Side-chain replacements in an antibody Fv modelled against ribosomal protein bS6

The binder covers a stretch of β-sheet on small ribosomal subunit protein bS6, together with an adjoining loop and part of the helical C-terminal region. All structures and binding outcomes here are predictions from a modelled interface, not measurements.

Target sequence: MRHYEIVLLVHPDQSEQVPAMLERYKTLVTAANGKVHRVEDWGRFQLAYMINKLAKAHYLCLNIECSKETLAEIETGFRFNDAVLRHLTVKRDKAETGPSAVMKRVEKEEARKSSQQETAA

Starting Fv: VH: QVQLVQSGAEVKKPGASVKVSCKASGYTFPFEFSHWVRQAPGQGLEWMGYIEIHFGETKYNEKFKGKATMTSDTSASTAYMELSSLRSDDTAVYYCARLSTMKAEPPYWGQGTTVTVSS VL: DIVMTQSPSTLSASVGDRVTITCKASQSIGNNLAWYQQKPGKAPKLLISDASQLASGVPSRFSGSGSGTEFTLTISSLQPDDFATYFCQQDYNGRWTFGQGTKLEIK

Here is the predicted structure of the unmutated complex.
């Protein structure tokens, strides 16, 4: 069993599929005696440069513990899912359980927007 | 805090090649672009191209096509630029700058690598 | 390539002055413009992104304006630390071009 971090870029018009996708990937991991340590939904972001003529993507981050064989099965699923634009898998030395740096920034930005709405009202 | 550290200064003879590295330390955003910019002594900034670190997609300034080759090592979070067939007018400081695919952060710049080409 | 033309090339000013540097793009770039400060022997330091967004840690005396083809960097009250060279940079579709630079010198 190895620790992996997987970042997915999902087609922005396919955000409705995200819950079902995540459950499918979580099930693949747990059915093979792995663990899902963290799942983050970073939301839709403007892309700095277009990907497949798209100006936005929906970002997800999964931190899992699984075998190489289970990882290969999951990654095969990405390649056959037209909603997945890109993925990045990085091997980690340990489980990642606290908020990622990106998730902290997402949460800070949401707090700032809520504060501005309150003061503007 | 993300920090970009470039490889050290190089002194080369005409006709040689050089490979400059640019390593990110600390947490970085996924799916980053590494841009390369040169600055000849007393001159302005000149864009050379970029590489997307994780998939190897490149875009070159036409002036440097065939001169520069950009590569990356995803596991080391490192971008490389190799310059071939060096001439004296390749003498410059070479900067890398990292930009995330997420338009949430401005670019981070490396400290620069001085390449001197002299006979 | 999108040509970025800065003016002036050299600007002499005193501490406390208001200074303005302009940058003209050869075609519309929307708000895809950044301003950088560079001191000798140092990497460029970002001041302004997206034409008008002040970068983190940059003093509020710096401001940027403009869109399309014409852009302005303003320093409202010049400080001793502000004597440097300034570059505009466009990032329309990932192909960067820089203005030739403006050297801001002490009068």
């Amino acid at each position: 069993m190895r620790h992996y971090e997987i970042v997915l870029l999902v087609h922005p018009d396919q955000s409705e599929q995200v819950p079902a996708m995540l459950e499918r990937y979580k099930t693949l991991v747990t059915a093979a005696n792995g663990k899902v340590h963290r799942v983050e939904d970073w939301g839709r972001f403007q892309l700095a440069y277009m990907i497949n003529k798209l100006a936005k993507a929906h970002y997800l981050c999964l931190n899992i513990e699984c075998s190489k064989e289970t990882l290969a099965e999951i990654e095969t699923g990405f390649r056959f899912n037209d909603a997945v634009l890109r993925h990045l898998t990085v091997k980690r030395d340990k489980a990642e359980t606290g908020p990622s740096a990106v998730m902290k920034r997402v949460e800070k930005e949401e707090a700032r927007k809520s504060s501005q709405q309150e003061t503007a009202a | 805090q993300v920090q970009l550290v470039q490889s050290g200064a190089e002194v080369k003879k005409p006709g040689a090649s050089v490979k400059v590295s640019c390593k990110a330390s600390g947490y970085t955003f996924p799916f980053e672009f590494s841009h390369w910019v040169r600055q000849a002594p007393g001159q302005g900034l000149e864009w050379m191209g970029y590489i997307e670190i994780h998939f190897g997609e490149t875009k070159y300034n036409e002036k440097f096509k065939g001169k520069a080759t950009m590569t990356s090592d995803t596991s080391a979070s490192t971008a490389y630029m190799e310059l071939s067939s060096l001439r004296s007018d390749d003498t410059a400081v070479y900067y890398c700058a990292r930009l995330s695919t997420m338009k949430a952060e401005p670019p981070y710049w490396g400290q620069g690598t001085t390449v001197t080409v002299s006979s | 390539d999108i040509v970025m033309t800065q003016s002036p090339s050299t600007l002499s000013a005193s501490v406390g002055d208001r200074v303005t540097i302009t940058c003209k793009a050869s075609q519309s770039i929307g708000n895809n413009l950044a301003w950088y400060q560079q001191k000798p022997g140092k990497a460029p330091k970002l001041l302004i992104s997206d034409a008008s967004q002040l970068a983190s840690g940059v003093p509020s005396r710096f401001s940027g304006s403009g869109s399309g083809t014409e852009f302005t960097l303003t320093i409202s009250s010049l400080q001793p630390d502000d004597f440097a060279t300034y570059f505009c940079q466009q990032d329309y579709n990932g192909r960067w071009t820089f203005g030739q630079g403006t050297k801001l010198e002490i009068k």

Binder residues carry the prefix HC (heavy chain) or LC (light chain) and are numbered sequentially along each chain, not by an antibody scheme. Residues without a prefix belong to the target. Each candidate is built on the best design so far, initially the starting Fv.

(1) HC p.Leu99Pro replaces a CDR-H3 leucine that rests against Ala48 and Tyr49 in the target loop. Applied to this binder, it is predicted to be detrimental to binding. The candidate cannot be placed reliably on the target, so its contacts are unknown. Proline probably removes useful nonpolar surface and may also constrain the backbone at the base of CDR-H3.

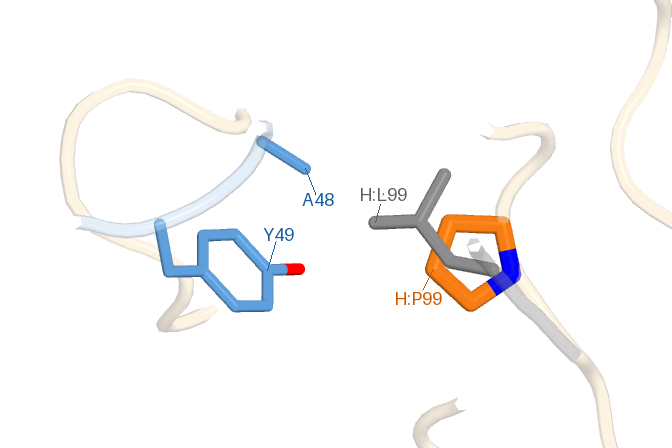
HC p.Leu99Pro, overlaid on the earlier pose near Ala48 and Tyr49, with the old side chain gray, the new one orange and target residues blue. Here and below, any dashes link polar atoms that lie close in one sampled model; the text counts only contacts that most of the models share.

(2) HC p.Phe55Tyr, at a CDR-H2 ring lying against target Arg86, is combined with HC p.Leu99Pro, at the leucine beside Ala48 and Tyr49. Relative to the best design so far, the pair is expected to weaken binding. No dependable binding geometry emerges. The proline, already unfavorable alone, could account for this, leaving the tyrosine's effect unresolved.

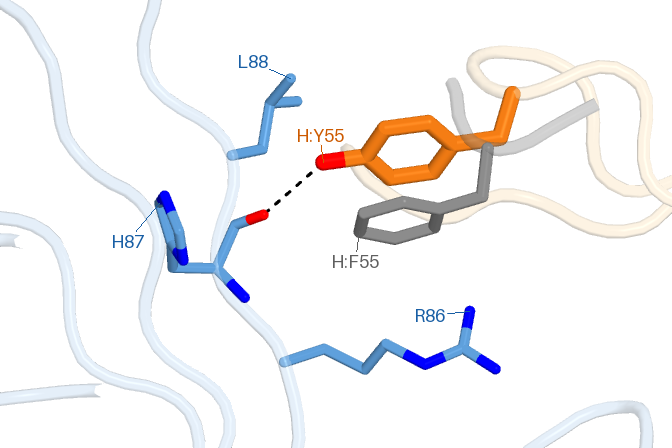
HC p.Phe55Tyr beside target Arg86, His87 and Leu88.

(3) HC p.Phe31Asn replaces a CDR-H1 ring covering Val7, Leu9, His87 and Leu88 on the target sheet, while LC p.Trp96Lys replaces a CDR-L3 hydrogen-bond partner of Tyr49. The predicted verdict is an impaired binder. Its placement is uncertain. Small, polar asparagine seems ill suited to this largely hydrophobic patch, although the lysine may also contribute.

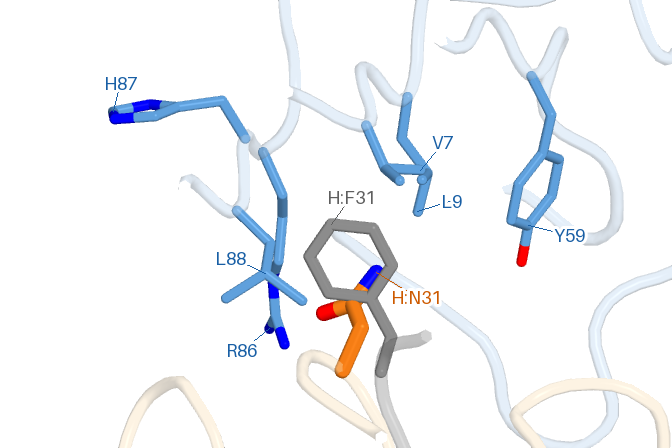
HC p.Phe31Asn, overlaid on the earlier pose, with target Val7, Leu9, His87 and Leu88.

(4) HC p.Met102Leu and HC p.Tyr108Trp both alter CDR-H3, where the methionine nestles among target Trp42, Phe45, Tyr59 and Val102 and the tyrosine only grazes Arg105. Computed binding deteriorates versus the best design so far. The model gives no trustworthy arrangement. Branched leucine may fit the aromatic pocket less well than flexible methionine, but its effect is not separated from the tryptophan's.

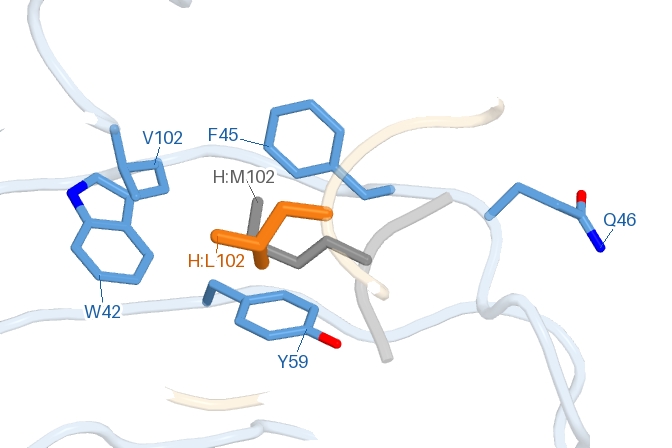
HC p.Met102Leu among target Trp42, Phe45, Tyr59 and Val102.

(5) HC p.Lys103Leu changes a CDR-H3 residue that lies against target Gln46 and pairs with its backbone, and HC p.Glu105Tyr changes a salt-bridge partner of Arg105. Applied together, they are predicted to be detrimental to binding. New contacts cannot be assigned with confidence. Exchanging two charged side chains for bulky, less polar ones may unsettle the loop, though neither can be blamed individually.

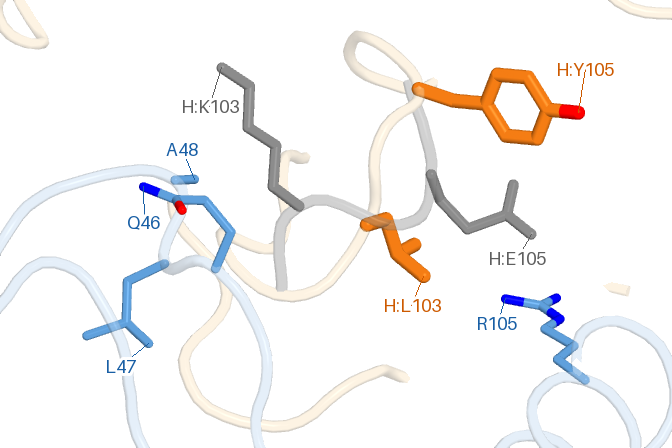
HC p.Lys103Leu and HC p.Glu105Tyr, overlaid on the earlier pose, with target Gln46, Leu47, Ala48 and Arg105.

(6) HC p.Phe55Tyr alone adds a hydroxyl to the ring lying against target Arg86. Relative to the best design so far, it is expected to benefit binding, and it is carried forward. The tyrosine keeps the Arg86 contact and hydrogen-bonds to the His87 backbone, which probably anchors CDR-H2 to the strand. The gain comes although HC Met102 loses contact with Val102 and HC Glu105 loses its salt bridge.

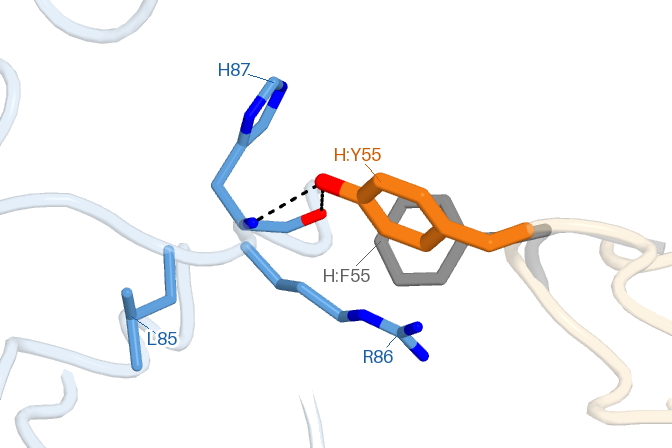
HC p.Phe55Tyr beside target Leu85, Arg86 and His87.

(7) HC p.Phe33Tyr alters a CDR-H1 ring touching target Tyr49. It comes with HC p.Thr101Leu, at a CDR-H3 residue that hydrogen-bonds to Tyr59 and, backbone to backbone, to Ala48. The predicted verdict is an improved binder, and both replacements are carried forward. HC Tyr33 keeps its Tyr49 contact and bonds to Arg86. HC Leu101 retains the backbone pairing but trades the Tyr59 bond for packing against Leu47, Tyr49 and Ile51. The contacts lost in candidate 6 return, while Tyr49 loses its bond to LC Trp96 and its packing with HC His35 and HC Tyr50. Either the new hydroxyl or the added nonpolar contact could explain the gain.

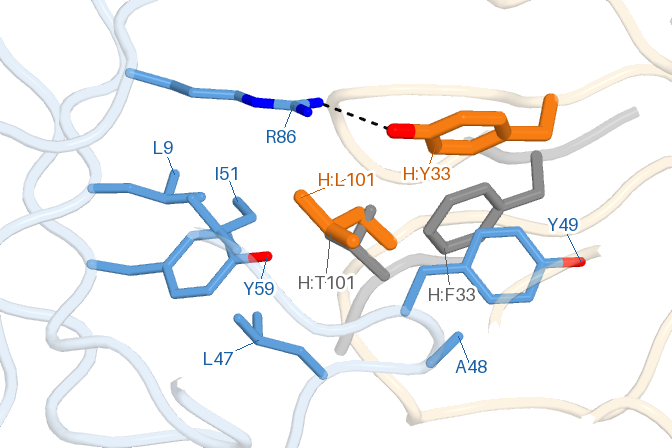
HC p.Thr101Leu and HC p.Phe33Tyr with target Leu47, Tyr49, Ile51, Tyr59 and Arg86.

(8) LC p.Asp91Asn and LC p.Gly94Asp move a negative charge along CDR-L3. The original aspartate touches and hydrogen-bonds to target Tyr49, which the glycine scarcely reaches. Computed binding deteriorates sharply versus the best design so far. LC Asn91 only brushes Ala48 and Tyr49. LC Asp94 now meets Tyr49 and LC Tyr92 engages Met50, but HC His35 loses its bond to Tyr49 and HC Tyr55 its bond to His87. Disruption of the polar network around Tyr49 is a plausible cause.

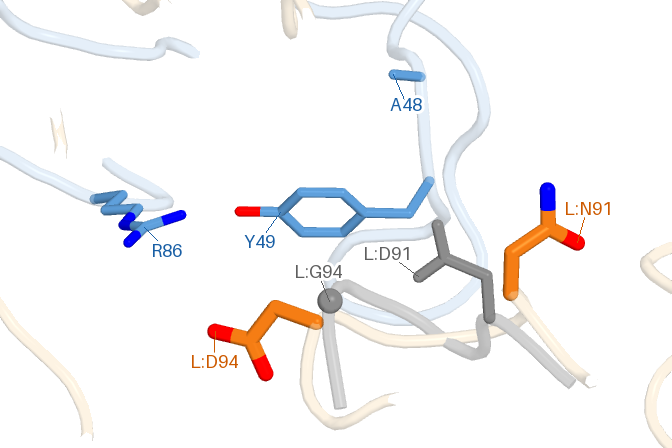
LC p.Asp91Asn and LC p.Gly94Asp near target Ala48, Tyr49 and Arg86, with the previous binder overlaid on the new pose.

(9) HC p.Leu101Lys and HC p.Lys103Arg affect the residues paired with the backbones of target Ala48 and Gln46. The leucine also contacts Leu47, Tyr49 and Ile51, and the lysine lies along Gln46 to Ala48. Applied to this binder, the pair is predicted to be strongly detrimental to binding. No credible complex is obtained. A charge at HC position 101 may be poorly tolerated among nonpolar neighbors, although the arginine could also interfere.

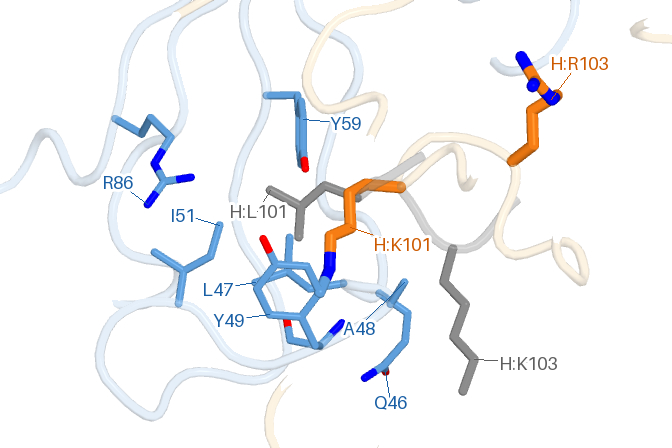
HC p.Leu101Lys and HC p.Lys103Arg with target Gln46, Leu47, Ala48, Tyr49 and Ile51.

(10) LC p.Gly94Ile adds a branched side chain where glycine makes only glancing contact with target Tyr49. Relative to the best design so far, it is expected to weaken binding greatly. The binding geometry is unresolved, and the glycine's slight contact does not explain the loss. CDR-L3 may need its small size or backbone freedom.

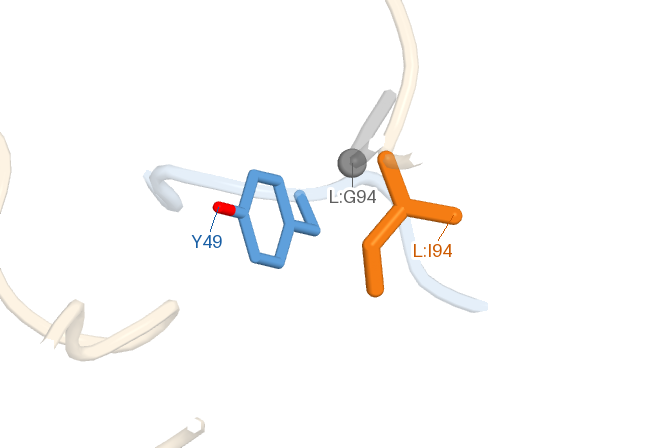
LC p.Gly94Ile, overlaid on the earlier pose, beside target Tyr49.

(11) HC p.His35Trp enlarges a CDR-H1 hydrogen-bond partner of target Tyr49, and HC p.Tyr55Asp replaces the ring that bonds to the His87 backbone and here touches Leu88. The predicted verdict is a severely impaired binder. Neither new residue holds a consistent target contact. HC Glu57 also loses its salt bridge with Arg86, and Tyr49 loses its packing with HC Leu99 and its bond to LC Asp91. Tryptophan may crowd the Tyr49 site, while aspartate is probably too short to reach the strand.

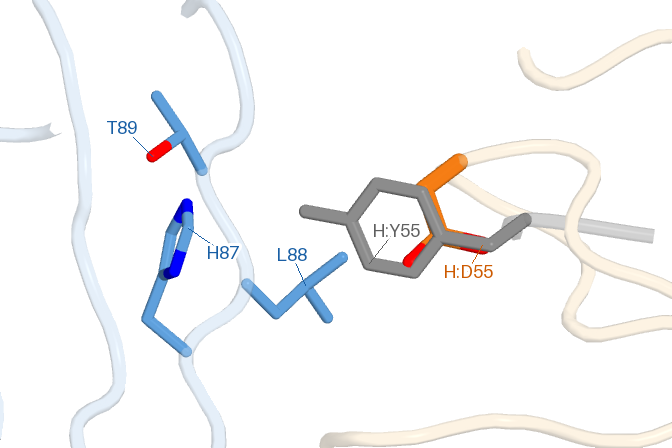
HC p.Tyr55Asp beside target His87, Leu88 and Thr89.

(12) HC p.His54Asn changes a CDR-H2 residue resting on target Leu88, and LC p.Gly94Trp changes the glycine at the fringe of Tyr49. Computed binding falls far below that of the best design so far. The candidate has no reliable placement. The result agrees with candidate 10 in suggesting little tolerance for bulk at LC position 94, though losing the histidine may matter too.

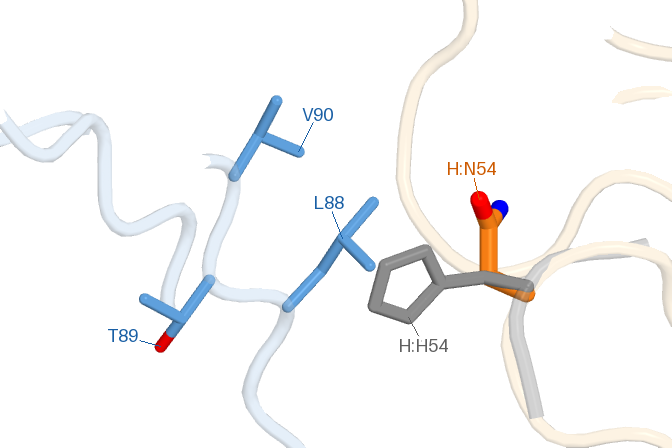
HC p.His54Asn, overlaid on the earlier pose, with target Leu88, Thr89 and Val90.

(13) HC p.His35Tyr and LC p.Trp96Met both border target Tyr49, which hydrogen-bonds to the histidine and now only skims the tryptophan. Applied together, they are predicted to be highly detrimental to binding. The modelled complex is too uncertain to interpret. As in candidate 11, a larger ring at HC position 35 may obstruct Tyr49, but neither candidate isolates that change.

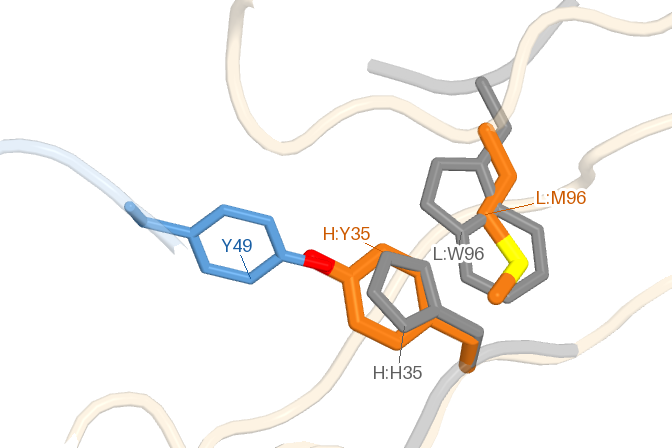
HC p.His35Tyr and LC p.Trp96Met, overlaid on the earlier pose, around target Tyr49.

(14) HC p.Met102Ser shortens the side chain lodged among target Trp42, Phe45, Tyr59 and Val102, at a residue whose backbone also bonds to Tyr59. Relative to the best design so far, much weaker binding is expected. Serine keeps only the Phe45 contact, and HC Tyr33 loses its bond to Arg86. The pocket is probably left underfilled, a loss that new packing by HC Tyr27, HC Phe29 and HC Leu99 does not appear to offset.

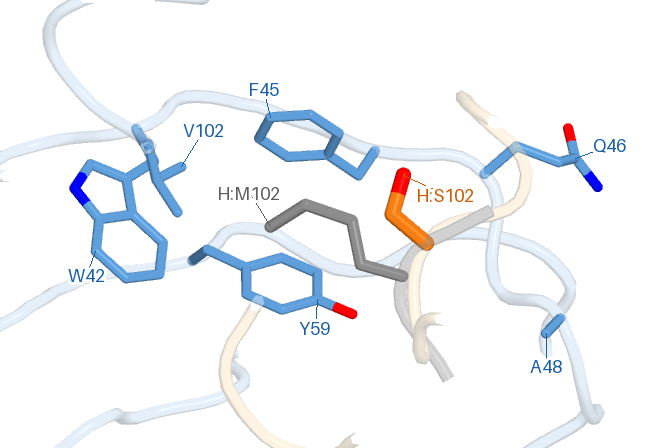
HC p.Met102Ser among target Trp42, Phe45, Tyr59 and Val102.

(15) HC p.Leu101Thr returns threonine to the position touching target Leu47, Tyr49 and Ile51, while HC p.Glu105Leu replaces the salt-bridge partner of Arg105. The predicted verdict is an improved binder, and both replacements are kept. The binder shifts on the target. HC Thr101 keeps the Ala48 backbone pairing and regains the Tyr59 bond, and HC Leu105 settles against Val106 and Glu109 on the helix. HC Met102 gains Val106 but loses Trp42 and its bond to Tyr59, and HC Tyr33 no longer bonds to Arg86. Nonpolar contact with the helix may favor the new arrangement, although the two replacements are not tested separately.

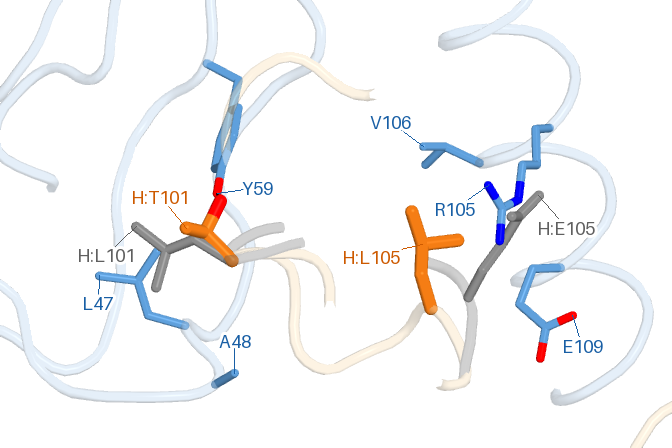
HC p.Leu101Thr and HC p.Glu105Leu near target Ala48, Tyr59, Arg105, Val106 and Glu109, with the previous binder overlaid on the new pose.

Candidate 15 is the best design overall, with a confidently modelled interface and predicted binding far better than that of the starting Fv. Its net replacements are HC p.Phe33Tyr, HC p.Phe55Tyr and HC p.Glu105Leu.

Final Fv: VH: QVQLVQSGAEVKKPGASVKVSCKASGYTFPFEYSHWVRQAPGQGLEWMGYIEIHYGETKYNEKFKGKATMTSDTSASTAYMELSSLRSDDTAVYYCARLSTMKALPPYWGQGTTVTVSS VL: DIVMTQSPSTLSASVGDRVTITCKASQSIGNNLAWYQQKPGKAPKLLISDASQLASGVPSRFSGSGSGTEFTLTISSLQPDDFATYFCQQDYNGRWTFGQGTKLEIK

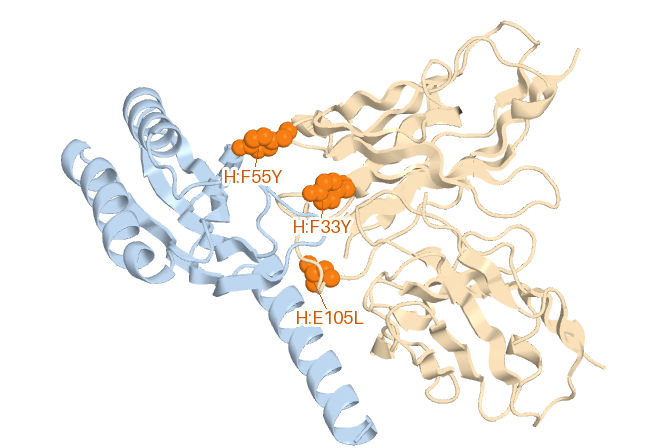
The whole final complex, with the target pale blue, the binder pale orange and side chains that differ from the start as orange spheres.

At the target loop, the predictions favor a close-fitting site for Tyr49: hydrogen-bond partners at HC His35, LC Asp91 and LC Trp96, with packing from HC Tyr33, HC Tyr50 and HC Leu99. On the sheet, they favor aromatic HC Phe31 over the hydrophobic patch, long, flexible HC Met102 against Phe45 and Tyr59, and acidic HC Glu57 opposite Arg86. Tyrosine at HC position 55, whose hydroxyl can reach the His87 backbone, is the only gain shown by a single replacement.

CDR-H3 pairs with the target backbone through HC positions 101 and 103, and both threonine and leucine at 101 occur in favored designs. Along the helix, the final model uses nonpolar HC Leu105 and a salt bridge from LC Asp50 to Lys113, so the Arg105 salt bridge appears dispensable.

The predictions disfavor proline at HC 99, serine at HC 102 and isoleucine in place of LC Gly94. On the weaker evidence of paired replacements, they also disfavor larger rings at HC 35, small polar residues at HC 31 or HC 55, lysine at HC 101 and loss of the acid at LC 91.